The target is an HTH merR-type domain-containing protein, and the binder is a nanobody; residues in both are numbered sequentially along the chains shown.

Target sequence: MNIGELERRSGLGRHALRYYEKLGLIVAHRQANNYRSYSDQTVSDLAFIQSAQGAGFSLAEIGDILAARRGNSINCAQGAALVAGKMAEIQAKISTLQAAYAFLDAERAKLEASAIAQGLPLIASYTR

Starting nanobody: EVQLVESGGGLVQAGGSLRLSCVASGIISSLNAMAWYRQPPGNERDWVATIRGDKINYADSVKGRFTVSRDNAKNTLYLQMNSLEPEDTATYYCWDLVNDIWGQGTLVTVSS

In silico complex, binder last:
């Protein structure tokens, strides 16, 4: 497909596509008429790149993972180790948020108990 | 791990409607970046639509007739097909773009 079709199918603008191509994350094939052509696999690779960037991977790390997926010299054990490191970072954030939730739940329970002791009606939620 | 199963295909008269379903299963499934493709008999797979986040893009041949939606609670991607034409006859596939996984396909036949 041409770059215009790649934009439509990927949802990405030409600047982002050319940047990823410049970095070697996606590859265009040059046709005999010198036009760039992209495979449908490129659409999947772009979705992966964007998902991995959102998860906090650098473009260099993404390149290593893509090389491993493509069966290049970068091995799957190295790719798995990069992913595991990011999973640990995300788990730490989850644990922090879980601790914050538990604190708020305990504070809510104390306030409700005090309200009951004072004969005040409980409010289900202010909803927000 | 992730599996995609399409359903809802069948025989329909021209001008009719069908709703295809693509059910995702596995440990983690988001439906955040998905596509519909179709393969007419004896032809290559053609792009139908892509959904990424809240953005949906359609092929010109189906725009205005087909609508993609998703129900994250059911892990299901939908393709509502209206005003069907004989040229829409194909096996329809869903594709998880991030995981690079295809469903098995569901056959749609539109008779004149």
């Amino acid at each position: 497909m041409n770059i215009g079709e790649l934009e439509r199918r990927s949802g990405l603008g030409r600047h982002a596509l050319r940047y990823y191509e410049k970095l070697g994350l996606i590859v265009a094939h040059r046709q005999a008429n010198n036009y760039r052509s992209y495979s449908d696999q490129t659409v999947s690779d772009l979705a992966f790149i964007q998902s991995a960037q959102g998860a906090g991977f650098s473009l260099a790390e993404i390149g290593d993972i893509l090389a491993a997926r493509r069966g290049n010299s970068i091995n799957c054990a190295q790719g798995a180790a990069l992913v595991a490191g990011k999973m640990a970072e995300i788990q730490a954030k989850i644990s922090t948020l879980q601790a914050a939730y538990a604190f708020l739940d305990a504070e809510r329970a104390k306030l409700e108990a005090s309200a009951i002791a004072q004969g005040l009606p409980l409010i289900a939620s202010y909803t927000r | 791990e992730v599996q995609l199963v399409e359903s809802g295909g069948g025989l329909v008269q021209a001008g009719g409607s069908l709703r295809l379903s693509c059910v995702a299963s596995g440990i983690i499934s988001s439906l955040n970046a998905m596509a519909w493709y179709r393969q007419p008999p004896g032809n290559e797979r053609d792009w139908v639509a892509t959904i990424r986040g809240d953005k949906i893009n359609y092929a010109d041949s189906v725009k205005g007739r087909f609508t993609v939606s998703r129900d994250n609670a059911k892990n299901t991607l939908y393709l509502q097909m209206n005003s069907l034409e004989p040229e829409d006859t194909a096996t329809y596939y869903c594709w998880d773009l991030v995981n690079d996984i295809w469903g098995q396909g569901t056959l749609v036949t539109v008779s004149s």

Every structure and every statement about binding here comes from computation, not from an experiment.

The first mutant carries K55R/N57F, two edits in CDR2, and is expected to be a weaker binder than the starting design, which remains the template. Binder Asn57 rests against target Arg8. Phe57 still does, and reaches target Gly11 as well, while residue 55 only grazes Gly11 before and after. The added contact does not pay off, perhaps because an uncharged ring offers little to a cationic arginine; binder Lys63 also now lies close to Arg8, an unfavorable pairing of like charges.

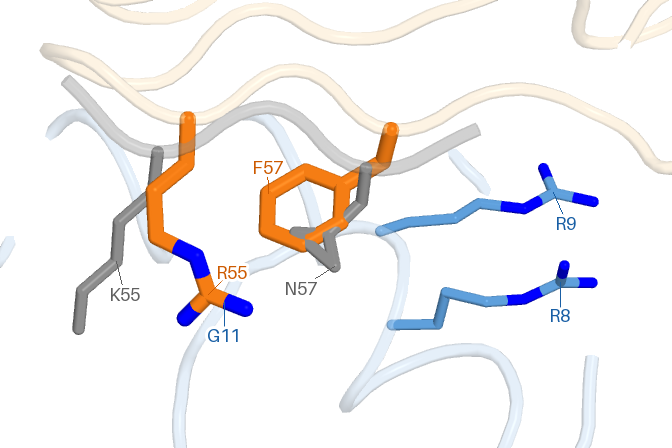
Binder edits K55R and N57F beside target residues Arg8, Arg9 and Gly11, with the old side chains in gray, the new ones in orange and the target's in blue. Only one of the repeated predictions is pictured each time, with dashes for its possible hydrogen bonds; some don't hold up in repeat predictions, and the text doesn't count them.

A33V/L97Y pairs an edit in CDR1 with one in CDR3. Computed binding goes down sharply, and the template is unchanged. Leu97 packs against target Val43, Ser44 and Ala47, and its backbone hydrogen-bonds to Ser44; Ala33 makes only slight contact with Ala47. In the mutant, the model cannot place the interface with confidence. A bulkier, more polar tyrosine may suit this small, largely nonpolar patch poorly, though the edit at 33 could share the blame.

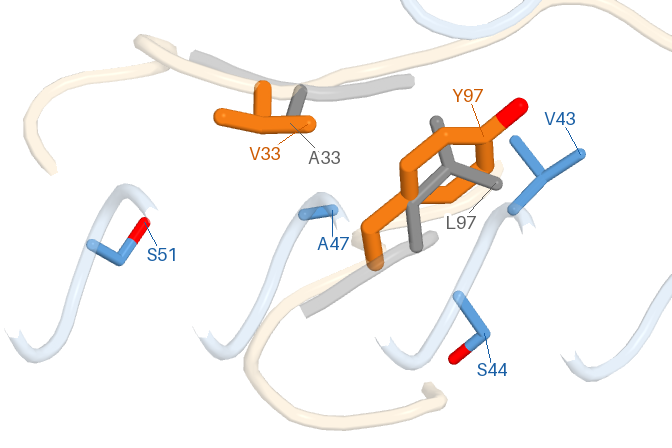
Binder edits A33V and L97Y near target residues Val43, Ser44, Ala47 and Ser51.

The next mutant, A33Y/L97G, is predicted to destabilize the complex severely, so the same template continues. Here residue 97 loses its side chain altogether, and with it the nonpolar surface that Leu97 lays against Val43, Ser44 and Ala47. That loss is a plausible cause, but Tyr33 is also far larger than the alanine it replaces, and the pair cannot be separated. No reliable interface is predicted.

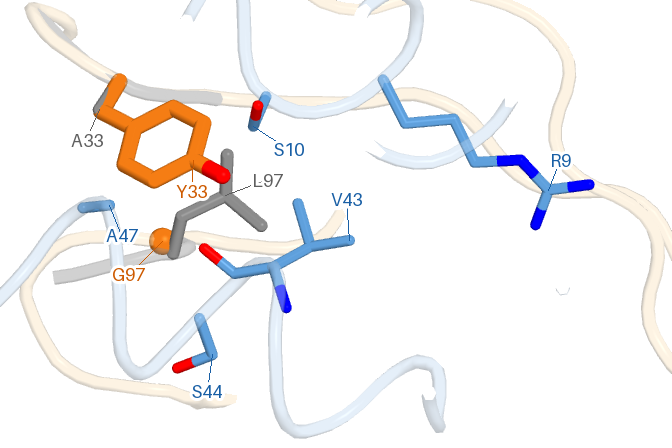
Binder edits A33Y and L97G, laid onto the earlier design's pose, with target residues Arg9, Ser10, Val43, Ser44 and Ala47.

With L97F/V98M, both edits fall on neighboring CDR3 residues, and the mutant is expected to be a far weaker binder; the template stands. Leu97 covers Val43, Ser44 and Ala47, while Val98 packs against target Ala47, Phe48 and Ser51. Both replacements are nonpolar, so greasiness alone does not seem to be enough. Their greater size may be the difficulty, but the modelled pose is too uncertain to show which one matters.

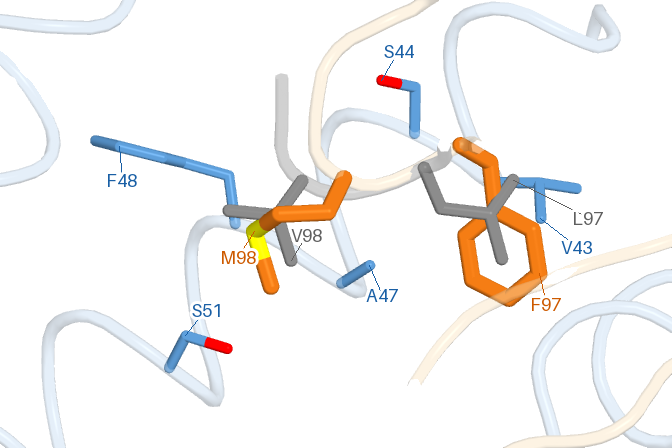
Binder edits L97F and V98M beside target residues Val43, Ser44, Ala47, Phe48 and Ser51.

R52K/D100E keeps the charge at both positions, one in CDR2 and one in CDR3, yet computed binding falls steeply and the template is retained. Arg52 has only marginal contact with target Ser10, Ala47 and Gln50, whereas Asp100 hydrogen-bonds to target Gln41. Since charge is preserved, the change in side-chain size and shape is a more likely factor. The contacts do not settle which edit does the damage.

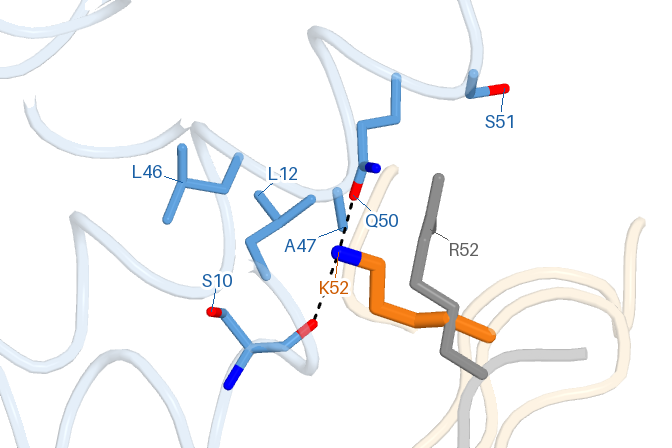
Binder edit R52K near target residues Ser10, Leu12, Leu46, Ala47, Gln50 and Ser51.

R52K/L97F is also predicted to destabilize the complex by a wide margin, leaving the template as it was. Arg52 contributes little direct contact here, while Leu97 has both its packing and its backbone hydrogen bond to Ser44 at stake. The larger aromatic ring at 97 may therefore be the costlier edit, an inference only, because no dependable interface is modelled for the mutant.

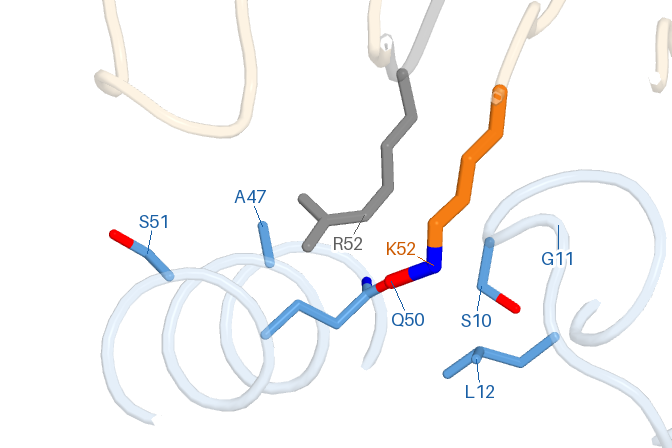
Binder edit R52K with target residues Ser10, Gly11, Leu12, Ala47, Gln50 and Ser51.

The mutant K55S/L97Y is expected to bind much more weakly, and it does not replace the template. Lys55 merely skims Gly11, so shortening it to serine removes little visible contact. Leu97 has more to lose: its nonpolar packing gives way to a larger side chain bearing a hydroxyl group. That makes tyrosine the likelier source of trouble, without proving it.

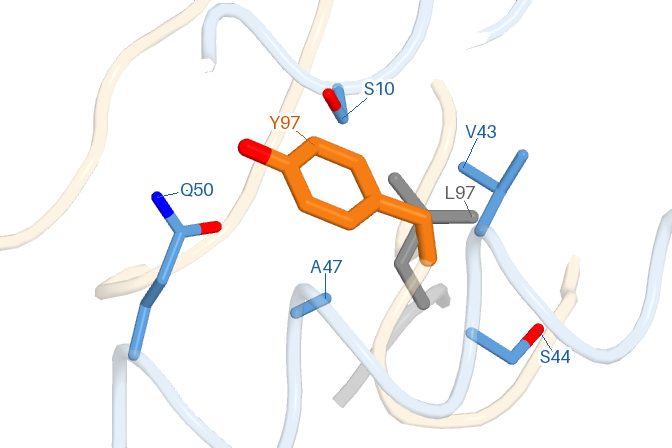
Binder edit L97Y beside target residues Ser10, Val43, Ser44, Ala47 and Gln50.

In T50I/N57Y, two polar CDR2 side chains become bulkier. Computed binding drops by a large amount, and the next mutant again starts from the old template. Thr50 hydrogen-bonds through its side chain to the backbone of target Arg9 and packs against that residue; Asn57 lies against Arg8. Isoleucine cannot make the side-chain hydrogen bond, which may contribute to the loss. The share owed to Tyr57 is unknown.

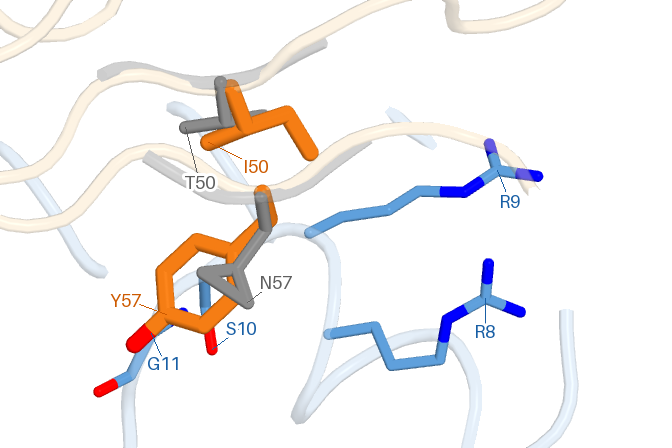
Binder edits T50I and N57Y, laid onto the earlier design's pose, near target residues Arg8, Arg9, Ser10 and Gly11.

W95Y/D100H changes two CDR3 residues and is predicted to be strongly destabilizing; the template holds its place. Trp95 packs against target Asp40 and Ser44, and Asp100 hydrogen-bonds to Gln41. Tyrosine keeps an aromatic ring but offers less surface, while histidine removes aspartate's negative charge. Either change could weaken the interface, and the uncertain model does not tell them apart.

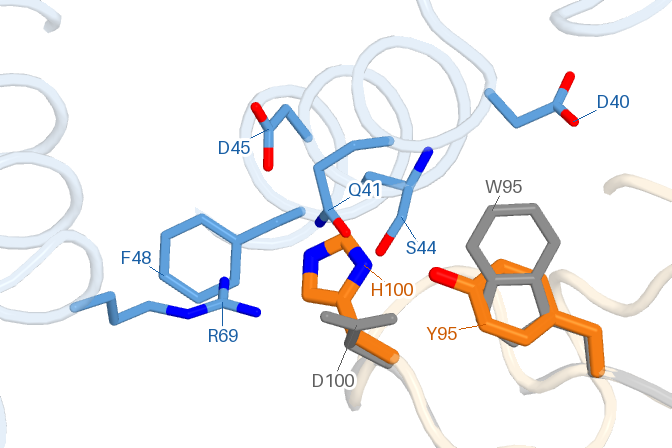
Binder edits W95Y and D100H, laid onto the earlier design's pose, with target residues Asp40, Gln41, Ser44, Asp45, Phe48 and Arg69.

For T50S/Y58H, again within CDR2, computed binding is essentially level with the template, which is not replaced. The contacts would suggest otherwise. Ser50 has no lasting contact with the target, His58 keeps only a faint touch on Arg8 in place of a backbone hydrogen bond, and both the packing of Asn57 and the salt bridge from binder Asp60 to Arg8 disappear. Nothing in the modelled contacts explains why these losses cost so little.

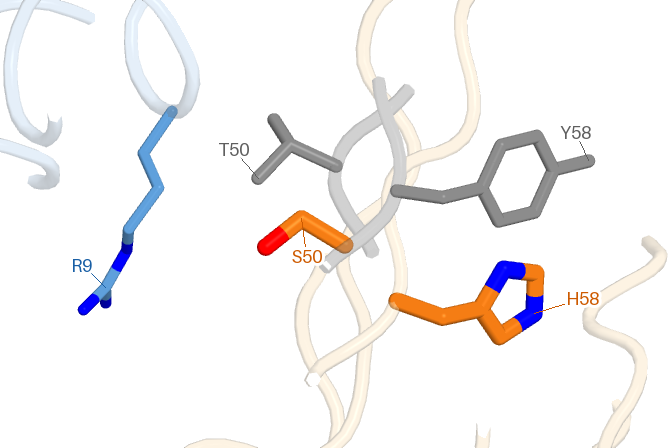
Binder edits T50S and Y58H near target residue Arg9.

R52K/W95I is expected to be a much weaker binder, and the template persists. The lysine keeps the positive charge at 52, but isoleucine at 95 replaces a broad aromatic side chain that packs against Asp40 and Ser44. Losing that surface is a reasonable explanation, though Arg52 changes at the same time and the mutant's placement is unreliable.

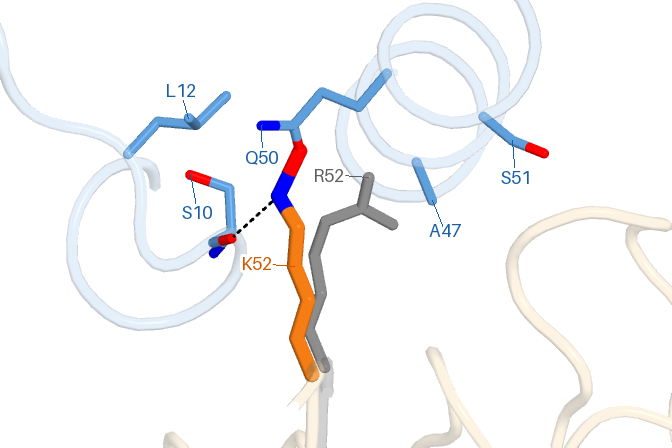
Binder edit R52K beside target residues Ser10, Leu12, Ala47, Gln50 and Ser51.

T50V/L97I makes two modest changes in size, yet the complex is predicted to be greatly destabilized and the template is kept. Valine lacks the hydroxyl group with which Thr50 hydrogen-bonds to the backbone of Arg9, a likely handicap. Isoleucine is as nonpolar as leucine and about as large, so if it contributes, its different branching may be the reason.

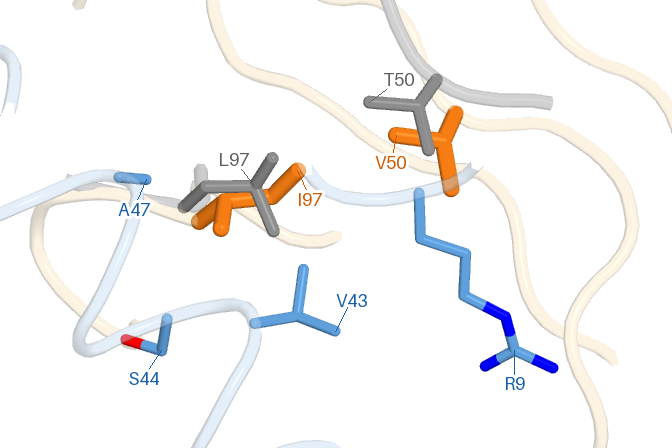
Binder edits T50V and L97I with target residues Arg9, Val43, Ser44 and Ala47.

Y58W/D100N joins a CDR2 edit to a CDR3 edit, and computed binding goes up; this mutant becomes the template. The listed contacts hardly change. Residue 58 keeps its backbone hydrogen bond to Arg8, and residue 100 keeps its hydrogen bond to Gln41, now from an uncharged side chain. Tryptophan's larger aromatic surface may help, but the contacts do not demonstrate it, and the gain belongs to the pair.

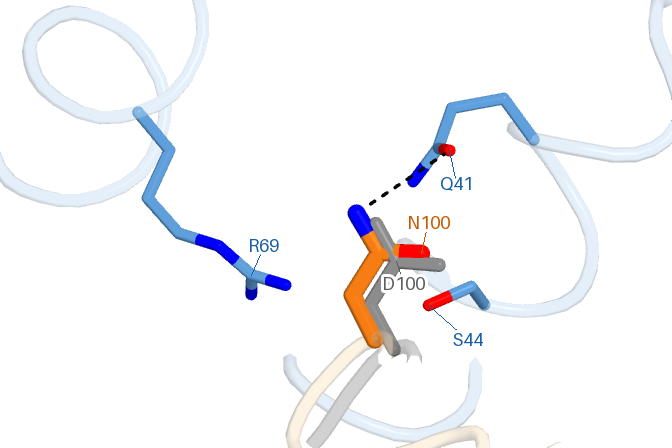
Binder edit D100N near target residues Gln41, Ser44 and Arg69.

T50D/N57E places two acids in CDR2 and is predicted to stabilize the complex further, so it becomes the new template. Asp50 forms a salt bridge with Arg9, and Glu57 forms one with Arg8 while still packing against it. Binder Arg52 also gains a hydrogen bond to the backbone of Arg9. There are losses: Asp60 gives up its salt bridge to Arg8, Leu97 its packing on Ala47, and Asn100 its hydrogen bond to Gln41. Opposite charges facing the two arginines probably outweigh them, though the edits are not tested singly.

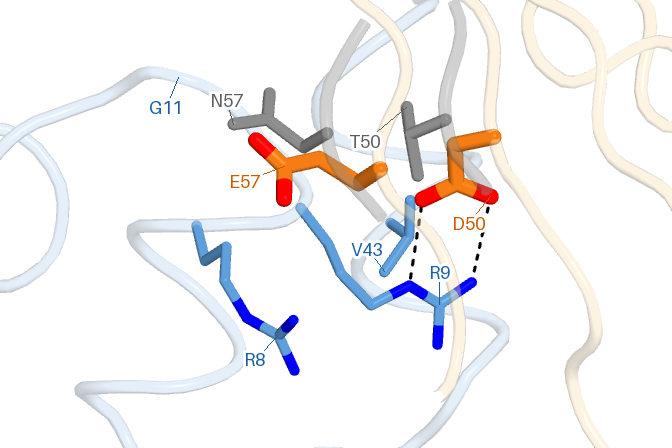
Binder edits T50D and N57E beside target residues Arg8, Arg9, Gly11 and Val43.

D50F/L97Y is expected to be a far weaker binder than this template, which stays in use. Phenylalanine removes the negative charge that Asp50 pairs with Arg9. At 97, tyrosine replaces the leucine that packs against Val43 and Ser44. The lost charge pairing is a plausible cause, but with both sites altered and no trustworthy pose, the cost cannot be divided.

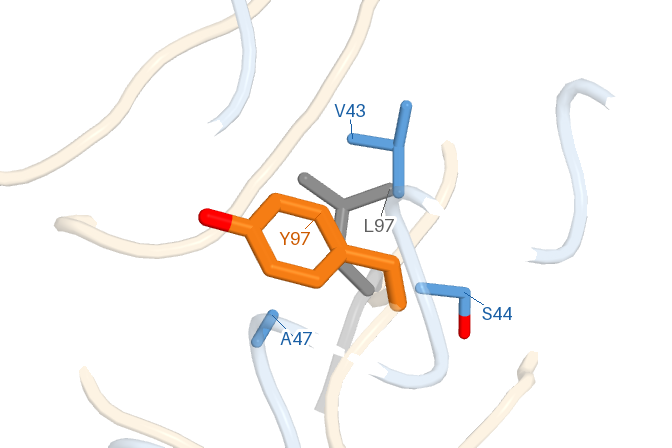
Binder edit L97Y, laid onto the earlier design's pose, with target residues Val43, Ser44 and Ala47.

With W58R/N100F, computed binding falls heavily, and the template carries on. Trp58 hydrogen-bonds to Arg8 through its backbone, so an arginine there brings a positive charge near another one, which is likely to be unfavorable. Asn100 has only light contact with Gln41, Ser44 and target Arg69; phenylalanine is larger and nonpolar, and may also fit badly.

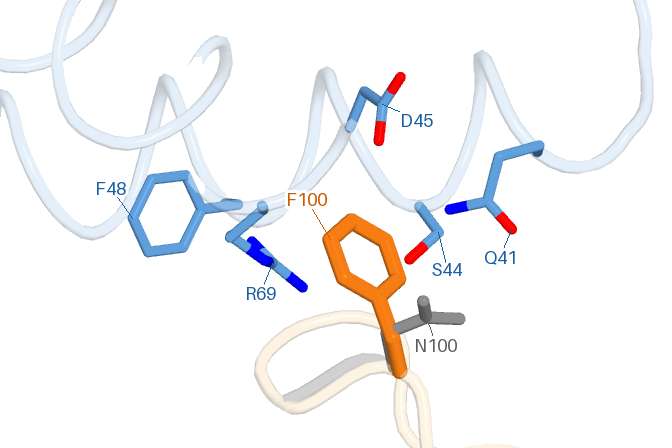
Binder edit N100F, laid onto the earlier design's pose, near target residues Gln41, Ser44, Asp45, Phe48 and Arg69.

L97K/V98I is predicted to destabilize the complex drastically and is not carried forward. Leu97 packs against Val43 and Ser44, and Val98 against Ala47, Phe48 and Ser51. A charged lysine is poorly suited to replace leucine's nonpolar packing, which may explain much of the drop. Ile98 is a milder change whose own effect remains hidden.

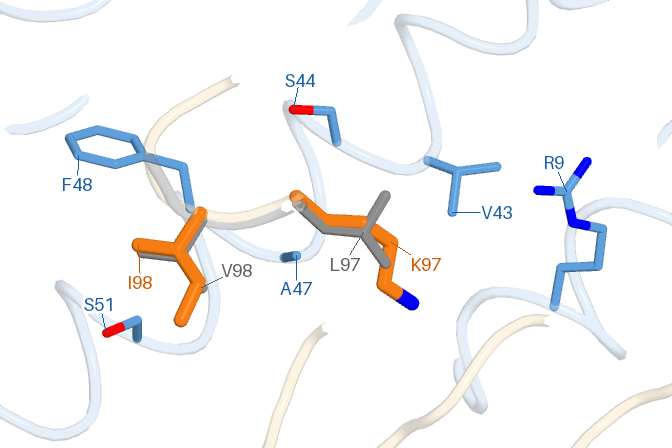
Binder edits L97K and V98I, laid onto the earlier design's pose, beside target residues Arg9, Val43, Ser44, Ala47, Phe48 and Ser51.

D50T/L97E is likewise expected to bind far more weakly, and the template is unchanged. Threonine takes away the negative charge facing Arg9, while glutamate puts one where Leu97 makes nonpolar contact. Both shifts run against the local chemistry, and either could account for the result.

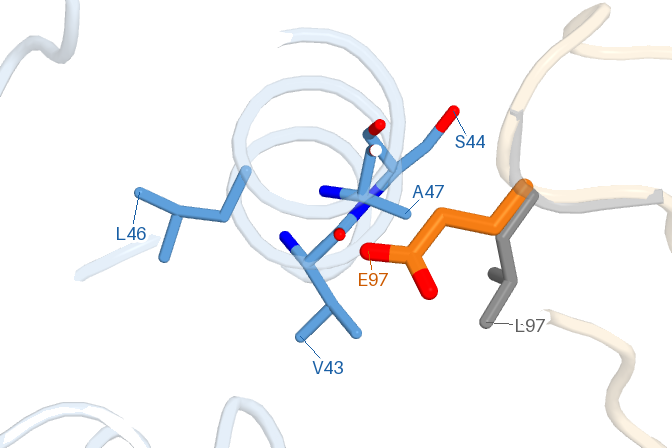
Binder edit L97E, laid onto the earlier design's pose, with target residues Val43, Ser44, Leu46 and Ala47.

The best design overall therefore carries T50D/N57E/Y58W/D100N, and its computed binding is far better than that of the starting nanobody, with moderate confidence in the modelled interface.

Final nanobody: EVQLVESGGGLVQAGGSLRLSCVASGIISSLNAMAWYRQPPGNERDWVADIRGDKIEWADSVKGRFTVSRDNAKNTLYLQMNSLEPEDTATYYCWDLVNNIWGQGTLVTVSS

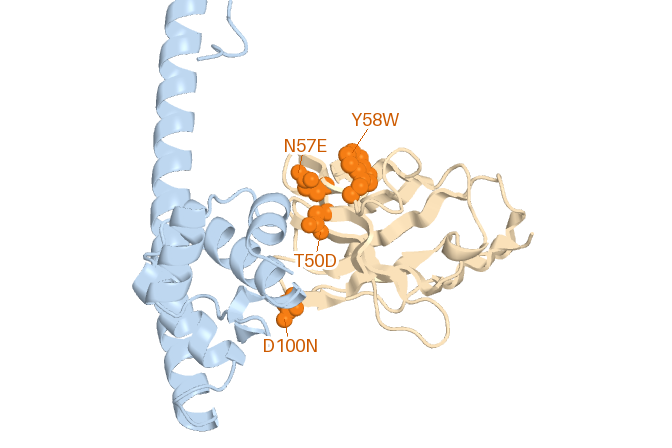
The whole final complex, with the target in pale blue, the binder in pale orange and the side chains that differ from the start as orange spheres.

What this target wants, as far as the predictions show, is a nanobody that meets two neighboring surfaces with different chemistry. Around target Arg8 and Arg9, they favor acids at binder positions 50 and 57, supported by Arg52, whose side chain hydrogen-bonds to the backbone of Arg9 and Ser10 in the final model. Tryptophan at 58 is favored in combination with asparagine at 100. Bulky uncharged side chains at 50 or 57, and arginine at 58, appear only in mutants that fare worse.

Along the target helix from Asp40 to Ser51, CDR3 carries the contact. The predictions favor keeping Trp95 for its broad aromatic surface, Leu97 for its nonpolar packing and backbone hydrogen bond to Ser44, and Val98 for its compact fit against Ala47, Phe48 and Ser51. Position 97 gives the most consistent warning: aromatic, charged, branched and absent side chains all accompany large predicted losses, although always beside a second edit. Lysine at 52 also appears only in strongly weakened mutants, so arginine is the safer choice there. At 100, asparagine is compatible with better computed binding, while glutamate, histidine and phenylalanine occur only in poor pairs. Because every mutant changes two residues, these are preferences to test one at a time, not settled rules.